# Fitting a minibinder to a strand edge and its neighboring loops

An exposed strand offers backbone hydrogen bonds, while loops that mix greasy and polar groups call for side chains of matching shape and chemistry. This site on the small subunit of Streptomyces nitrite reductase (NADH) presents both to a 76-residue minibinder. All structures here are predictions, and every effect on binding is computed from them rather than measured.

Target sequence: MSTPARKSRKVTAMTTMTPASAAPVDPADSTADWSAVCPLDVLPVEHGRAALLPDGSAVALFRLHTGEVYAVGNLDPFSGAPVICHGIVGDRDGVPVVTGPLGKEVFELATGRCLDDETARLPVHDVRLTGRVIEVSARRNTVETLVG

Starting binder: QVIFMPDPKEFSIEDLEEIAKKAGLEEEFKEAVKEMKEAGLSEKISKMLLVEFLFLNGENPGDLRKGVKKVLKFLN

Folding the sequences together gives this model.
Amino acid sequence: MSTPARKSRKVTAMTTMTPASAAPVDPADSTADWSAVCPLDVLPVEHGRAALLPDGSAVALFRLHTGEVYAVGNLDPFSGAPVICHGIVGDRDGVPVVTGPLGKEVFELATGRCLDDETARLPVHDVRLTGRVIEVSARRNTVETLVG
Amino acid sequence: QVIFMPDPKEFSIEDLEEIAKKAGLEEEFKEAVKEMKEAGLSEKISKMLLVEFLFLNGENPGDLRKGVKKVLKFLN
């Protein structure tokens, strides 16, 4: 018996949202810099989901029980797989982190810094809520000079 | 356009194979599944990798196998 749910349809279904970038933060941050990704309610608490931005960047979105939303690069720099969204959210001394699903390396969500290897990091994207819609900037804030 | 990625739990391996066939990636998909099975990866991890590589790189058939081989080398 064929499955009534059309699973392949979920893959090709694009969530098209009106960008809520009418309030520019920076003239270099044009409307193309911000993308409406999904309603907040679609993102499970303490769980990650991936999105592909118009510029081709794959981002992992995490919604914490604190109400915070983080967006980081979905590419795992150790395995080369775009799987960070499948990582496990946690904290280290109150600092939110995600643990990669394959190699178990730990990354700070706010900075992208890897706790297991200071030469590795995830790009960090700015996130904002416009109404109940999560918007993600294509601009990547990857590195402050790290001081141990 | 923003593309919100699907949850791998929603697919069987057979569902993903059908998608790969329609995308012209059947042979590459079957080889990737074989390699992951021979390497001892769980079905859960295999589906996770197949979904991400298939939907992010569907127009680049060589990238699926290359990505899987890189992951397998990393996990070894």
């Amino acid at each position: 018996m064929s499955t009534p749910a059309r699973k392949s349809r979920k893959v090709t279904a694009m969530t098209t949202m009106t960008p809520a970038s009418a309030a520019p933060v920076d003239p270099a941050d044009s409307t193309a810099d911000w993308s409406a990704v999904c309603p907040l309610d679609v993102l499970p608490v303490e769980h990650g989901r991936a999105a592909l931005l118009p510029d081709g960047s794959a981002v992992a979105l995490f919604r914490l029980h604190t109400g915070e939303v983080y967006a980081v690069g979905n590419l795992d720099p150790f395995s080369g797989a775009p799987v960070i969204c499948h990582g496990i959210v946690g904290d280290r001394d109150g600092v939110p982190v995600v643990t990669g699903p394959l190699g178990k390396e730990v990354f700070e969500l706010a900075t992208g810094r890897c706790l297991d290897d200071e030469t590795a990091r995830l790009p960090v994207h700015d996130v904002r809520l416009t109404g109940r819609v999560i918007e993600v900037s294509a601009r990547r804030n990857t590195v402050e000079t790290l001081v141990g | 356009q923003v593309i919100f990625m699907p949850d791998p739990k929603e697919f069987s391996i057979e569902d993903l194979e059908e998608i790969a066939k329609k995308a012209g990636l059947e042979e590459e998909f079957k080889e990737a599944v074989k390699e992951m099975k021979e390497a001892g990866l769980s079905e859960k991890i295999s589906k996770m990798l197949l979904v991400e590589f298939l939907f992010l790189n569907g127009e680049n058939p060589g990238d699926l196998r290359k990505g899987v081989k890189k992951v397998l080398k990393f996990l070894n």

The binder's N-terminal segment runs along target residues R49 to L52, while its third and fourth helices face the target loops around P82 and L102. Each trial mutates the current lead, initially this design, and is compared with it.

## Along the strand and across the loops

Trial 1 is M5R+K70D. Binder M5 hydrogen-bonds through its backbone to target R49 and A50, and K70 rests on target G80. The modelled interaction gets weaker. The binder moves, position 5 loses its hydrogen bonds, and D70 only grazes target S79. Repulsion between the new arginine and target R49 may contribute.

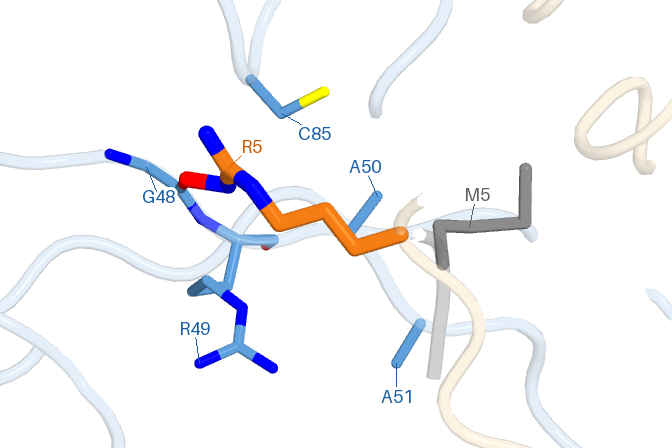
M5R near target R49 and A50, with the old side chain gray, the new one orange and target residues blue. Each close-up shows one of several predicted models, with close polar atoms joined by dashes; the text goes by what most predictions agree on, which may be fewer bonds.

Trial 2, P8N+M48R, replaces a proline touching target H86 and a methionine nestled among target V83, H86, P101 and L102. The predicted interaction is much weaker, with no reliable bound arrangement. A charge in that largely nonpolar patch is a plausible cause, though losing proline's rigidity could also matter.

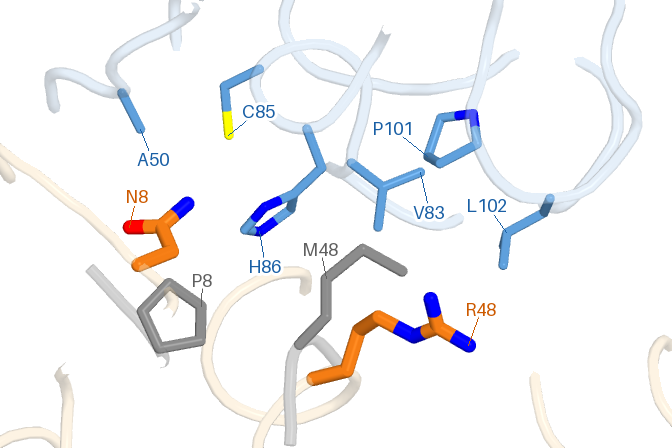
P8N and M48R with target V83, H86, P101 and L102.

In trial 3, F74Y+L75F, the old phenylalanine lies across target F78, S79, L102 and G103, and the leucine meets target L102. The modelled interaction weakens. Y74 adds a hydrogen bond to target E105, but binder I45 and E52 lose touch with target L102 and V83, respectively. The added bulk may disturb the neighboring helix's fit.

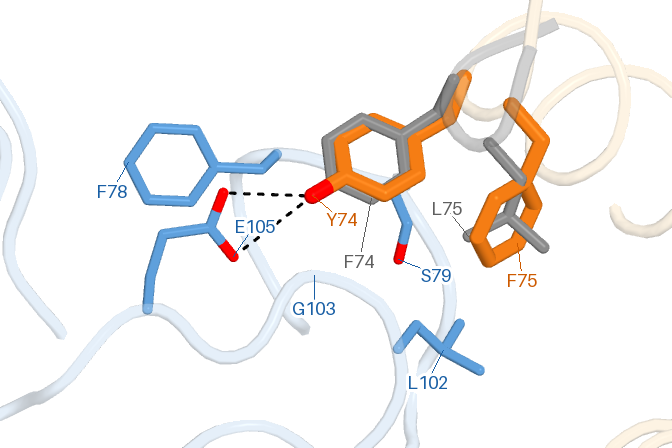
F74Y and L75F with target F78, L102 and E105.

## The N-terminal segment

Trial 4 is F4I+L56S. Binder F4 covers target V37, C38, V42 and R49, while L56 touches target L52, A58 and P82. The modelled interaction gets stronger, making this the current lead. I4 keeps only target V37 and R49, and S56 hardly reaches the target, so the contacts do not explain the gain.

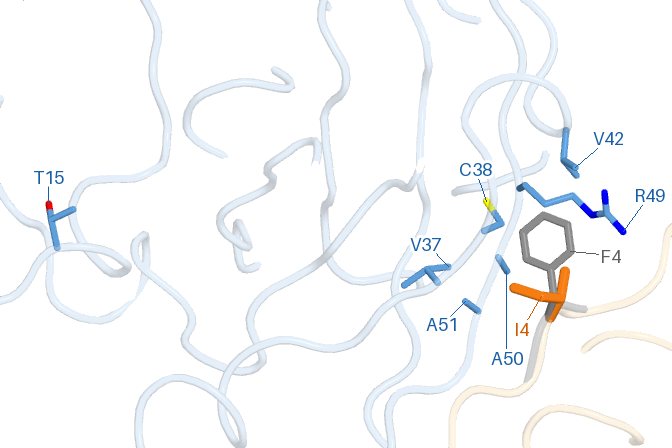
F4I with target V37, C38, V42 and R49.

Trial 5, V2A+M5I, changes a valine against target V37 and P54 and the strand-bonded methionine, which now touches target A50 and L52. The computed interaction strengthens, and both mutations carry forward. A2 retains target V37, I5 preserves the backbone bonds, and binder I4 trades target R49 for C38. Isoleucine's preference for an extended backbone may help, although neither mutation is tested alone.

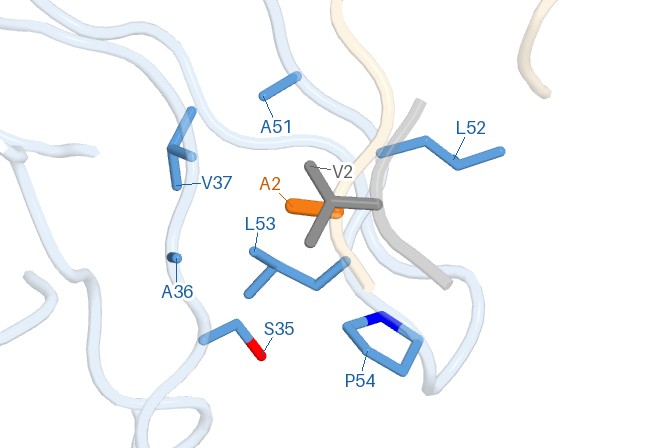
V2A with target V37 and P54.

## The third helix and its flanking contacts

Trial 6 makes F53W+F55L. Binder F53 sits against target A81 and P82, while F55 just brushes target L52. The modelled interaction becomes much weaker. W53 extends to target G80 and L55 stays peripheral, leaving no obvious explanation in the contacts.

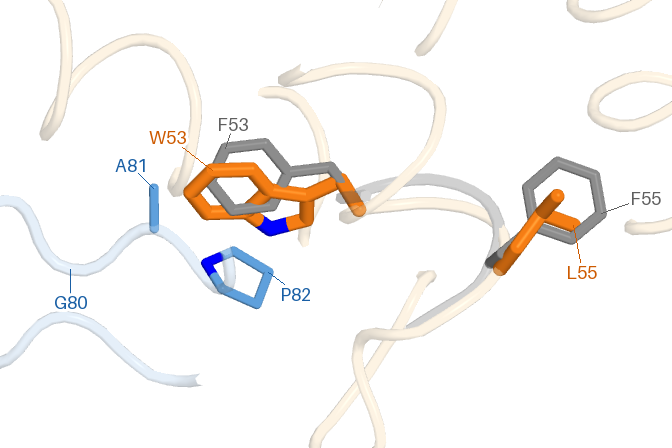
F53W and F55L with target G80, A81 and P82.

Trial 7 combines P8T+I45Y+K70I. The proline contacts target H86, the isoleucine skims target L102, and the lysine meets target G80. Predicted binding weakens sharply. Y45 settles onto target L102 as binder L75 leaves it, and T8 and I70 make only glancing contacts. The tyrosine may simply displace a useful neighbor while the other sites loosen.

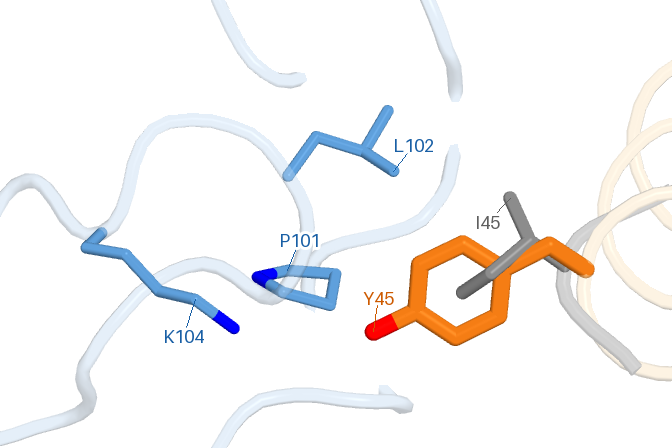
I45Y with target P101, L102 and K104.

Trial 8 is Q1M+I4F+I5V. Binder Q1 is at the interface's fringe, I4 touches target V37 and C38, and I5 bonds to target R49 and A50. A much weaker modelled interaction results. Yet F4 regains target V42 and R49, V5 keeps the backbone bonds, and M1 remains marginal. These contacts do not account for the loss.

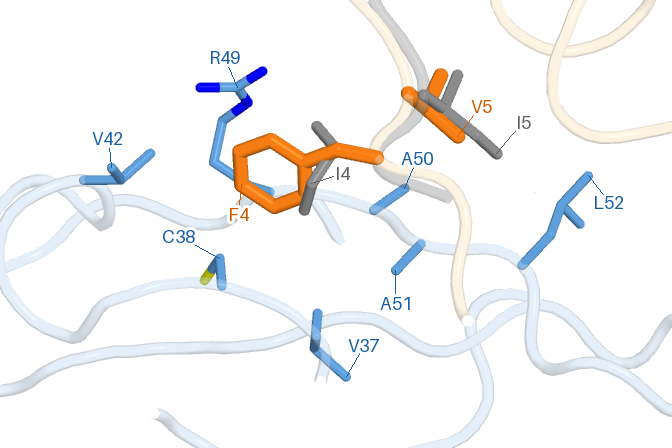
I4F and I5V with target V37, V42, R49 and A50.

Trial 9, I4F+E52D+F53L, repeats that swap beside target V37 and C38. Binder E52 touches target P82 and V83 and hydrogen-bonds to H86, while F53 covers target A81 and P82. The computed interaction is far weaker. D52 keeps the hydrogen bond but loses target V83, and L53 loses target A81. Reduced packing may hurt, and phenylalanine at position 4 again accompanies the weaker design despite its wider reach.

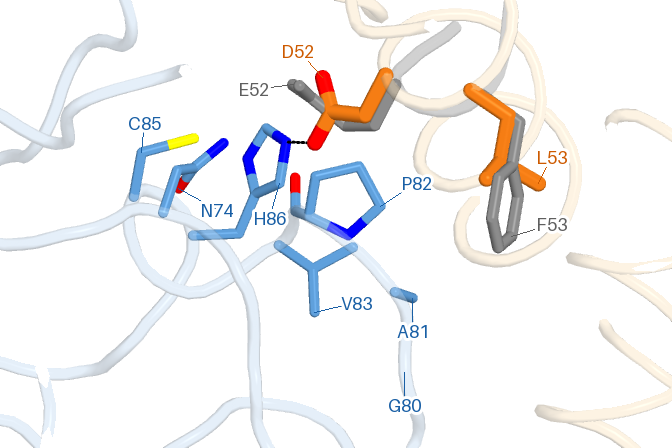
E52D and F53L with target A81, P82, V83 and H86.

## The target loops around S79 and P82

Trial 10, Q1G+F74N, alters the peripheral first residue and the ring spanning target F78, S79, L102 and G103. The modelled interaction gets much weaker. N74 hydrogen-bonds to the backbone of target S79 but gives up the ring's other partners, and binder M48 and L75 lose target L102. A small polar group apparently cannot replace that broad surface.

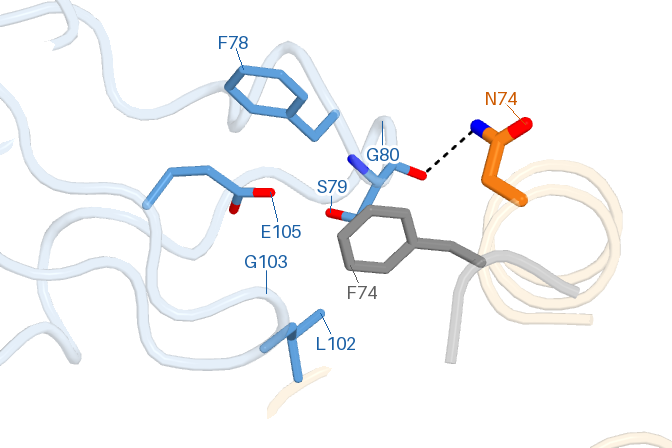
F74N with target F78, S79, L102 and G103.

Trial 11 tries A2V+E52S, where the alanine touches target V37 and the glutamate engages target P82, V83 and H86. Predicted binding is essentially unchanged, and the current lead stays. V2 recovers target P54 and S52 bonds to the backbone of target P82, while binder I5 loses its bond to target R49. Gains and losses may cancel.

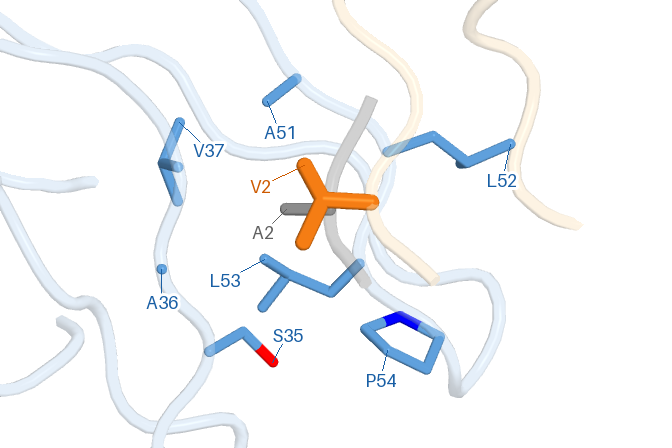
A2V with target V37, L52 and P54.

Trial 12 is E52S+F55Y+F74Y. It changes the glutamate bonded to target H86, the ring skimming target L52, and the ring between target F78 and L102. The modelled interaction grows stronger, and all three mutations join the current lead. S52 bonds to the backbone of target P82, Y74 bonds to target E105, and Y55 stays peripheral. Binder E59 also gains a backbone bond to target G80. Together these bonds may secure the loops, but no single mutation can take the credit.

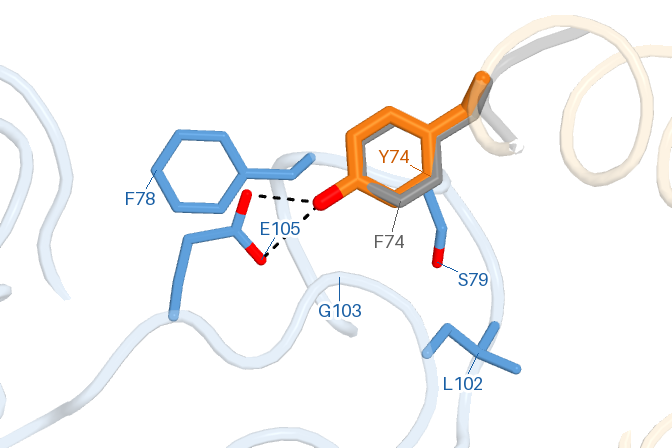
F74Y with target F78, S79, L102 and E105.

## The fourth helix and the strand edge

Trial 13 makes I3M+V71R+Y74K. Binder I3 pairs with the backbone of target L52, V71 touches target L102, and Y74 spans the loops to target E105. The computed interaction weakens greatly. M3 keeps its pairing and R71 meets target S79, but the binder repositions, K74 finds no lasting partner, and binder F53 leaves target A81 and P82. Losing the ring is a likely contributor.

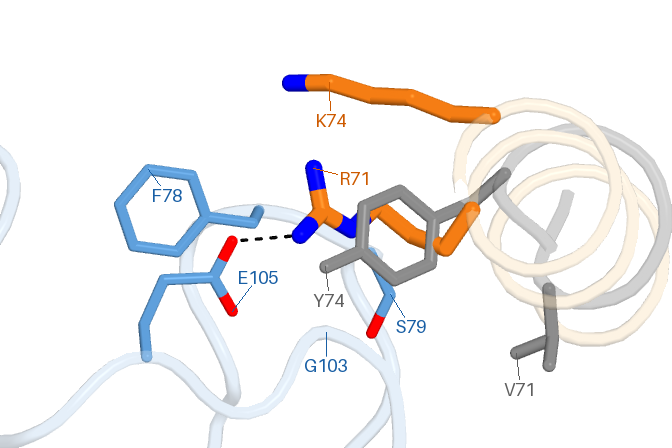
V71R and Y74K with target F78, S79 and E105, the old binder superimposed on the new pose.

In trial 14, N57V+L75F, the asparagine lightly touches target P82 and the leucine rests against target L102. The modelled interaction is much weaker. F75 still reaches L102, but V57 makes no consistent contact and binder E59 loses target G80. Together with trial 3, this suggests that a ring fits poorly at position 75, though L75F is never isolated.

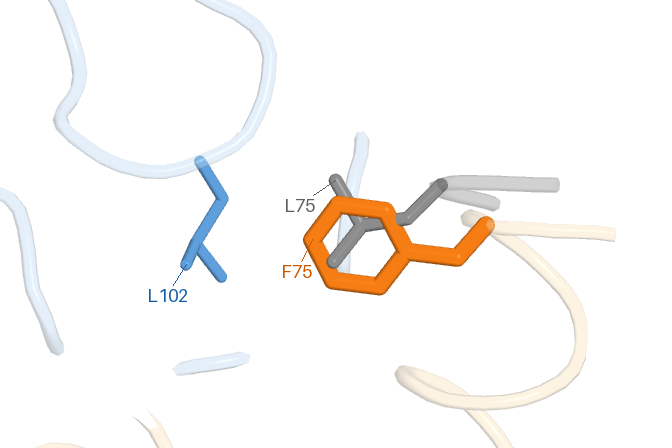
L75F with target L102.

Trial 15, I3E+D63N, changes the residue paired with target L52 and a loop residue without a regular target partner. The predicted interaction holds about level, and neither mutation is kept. E3 makes the same backbone bond, which probably depends little on the side chain.

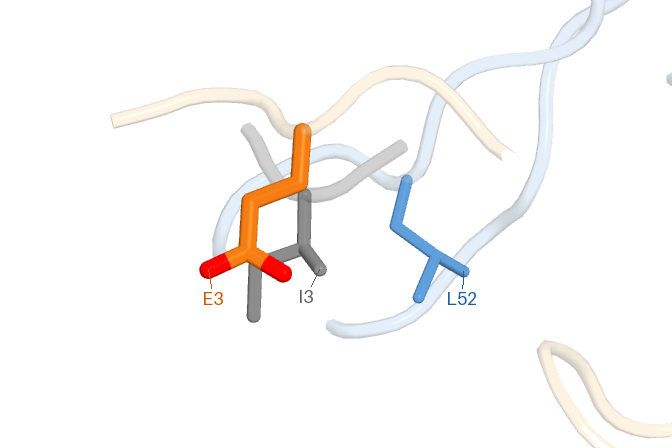
I3E with target L52.

Trial 16 is I5T+Y74K. The isoleucine lies against target A50 and A51, and the tyrosine covers target F78, S79, L102 and G103 while bonding to E105. Modelled binding gets far weaker. T5 adds a bond to the backbone of target A50 but loses A51 and the bond to R49. K74 touches only target S79, and binder E59 loses target G80. The missing ring is again a likely cause.

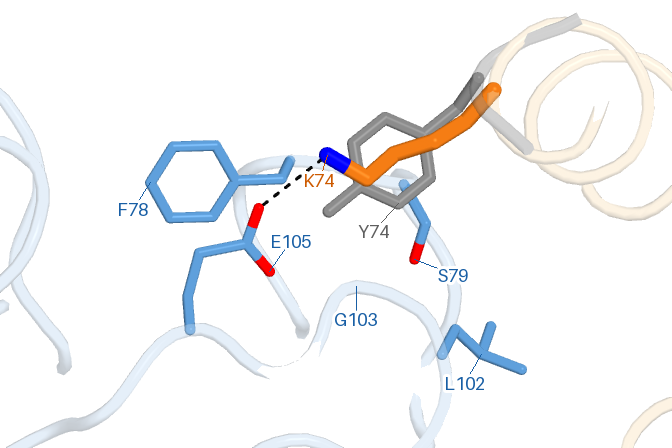
Y74K with target F78, S79, L102 and E105.

Trial 17, A2E+V71S, replaces small nonpolar residues touching target V37 and L102, respectively. The modelled interaction weakens substantially. E2 has no stable partner, and S71 bonds to the backbone of target S79 instead of touching L102. That bond seems a poor exchange for the lost nonpolar contacts.

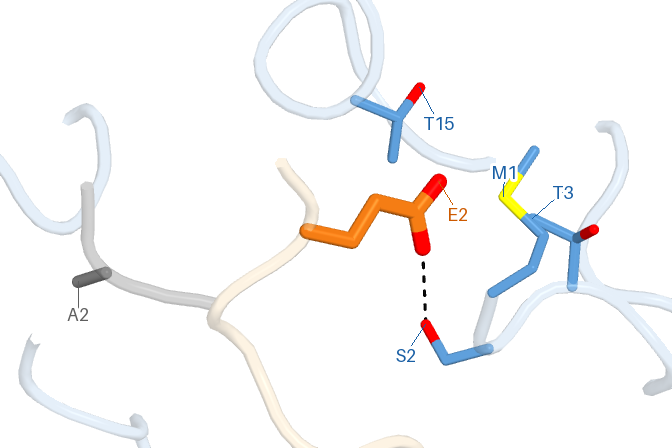
A2E with target M1, S2, T3 and T15, the old binder superimposed on the new pose.

## The whole interface

The best design comes from trial 12 and carries V2A+F4I+M5I+E52S+F55Y+L56S+F74Y. Its interface is confidently predicted, and its modelled interaction is much stronger than the starting binder's.

Final binder: QAIIIPDPKEFSIEDLEEIAKKAGLEEEFKEAVKEMKEAGLSEKISKMLLVSFLYSNGENPGDLRKGVKKVLKYLN

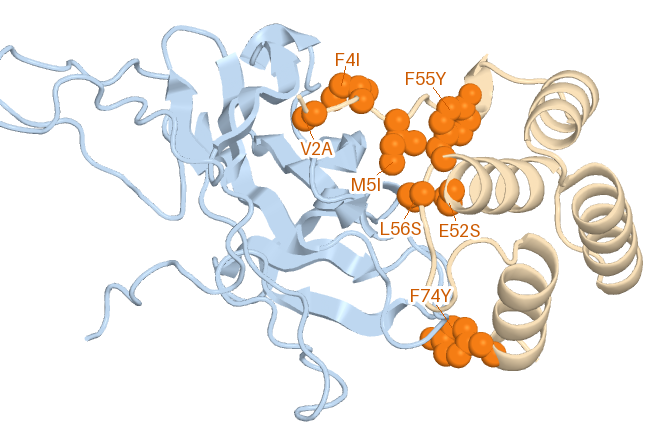
The final complex, with the target pale blue, the binder pale orange and side chains that differ from the start as orange spheres.

Along the strand, the predictions favor backbone bonds from binder positions 3 and 5 to target L52, A50 and R49, supported by nonpolar side chains: alanine at 2 and isoleucine at 4 and 5. Position 3 appears more tolerant.

Across the loops, they favor keeping binder P8 against target H86, M48 in the patch around target V83, and F53 over target A81 and P82. Serine at binder position 52 can bond to that loop's backbone, as can the backbone of binder E59. Binder V71 and L75 supply aliphatic contact with target L102, and position 74 appears to need an aromatic ring, with tyrosine also reaching target E105.

Because the mutations come in groups, the warnings are inferences. The predictions disfavor arginine at binder positions 5 and 48, rings at 4 and 75, replacing F53, and putting polar side chains without a ring at 71 or 74. They favor new hydrogen bonds where the central nonpolar packing survives alongside them.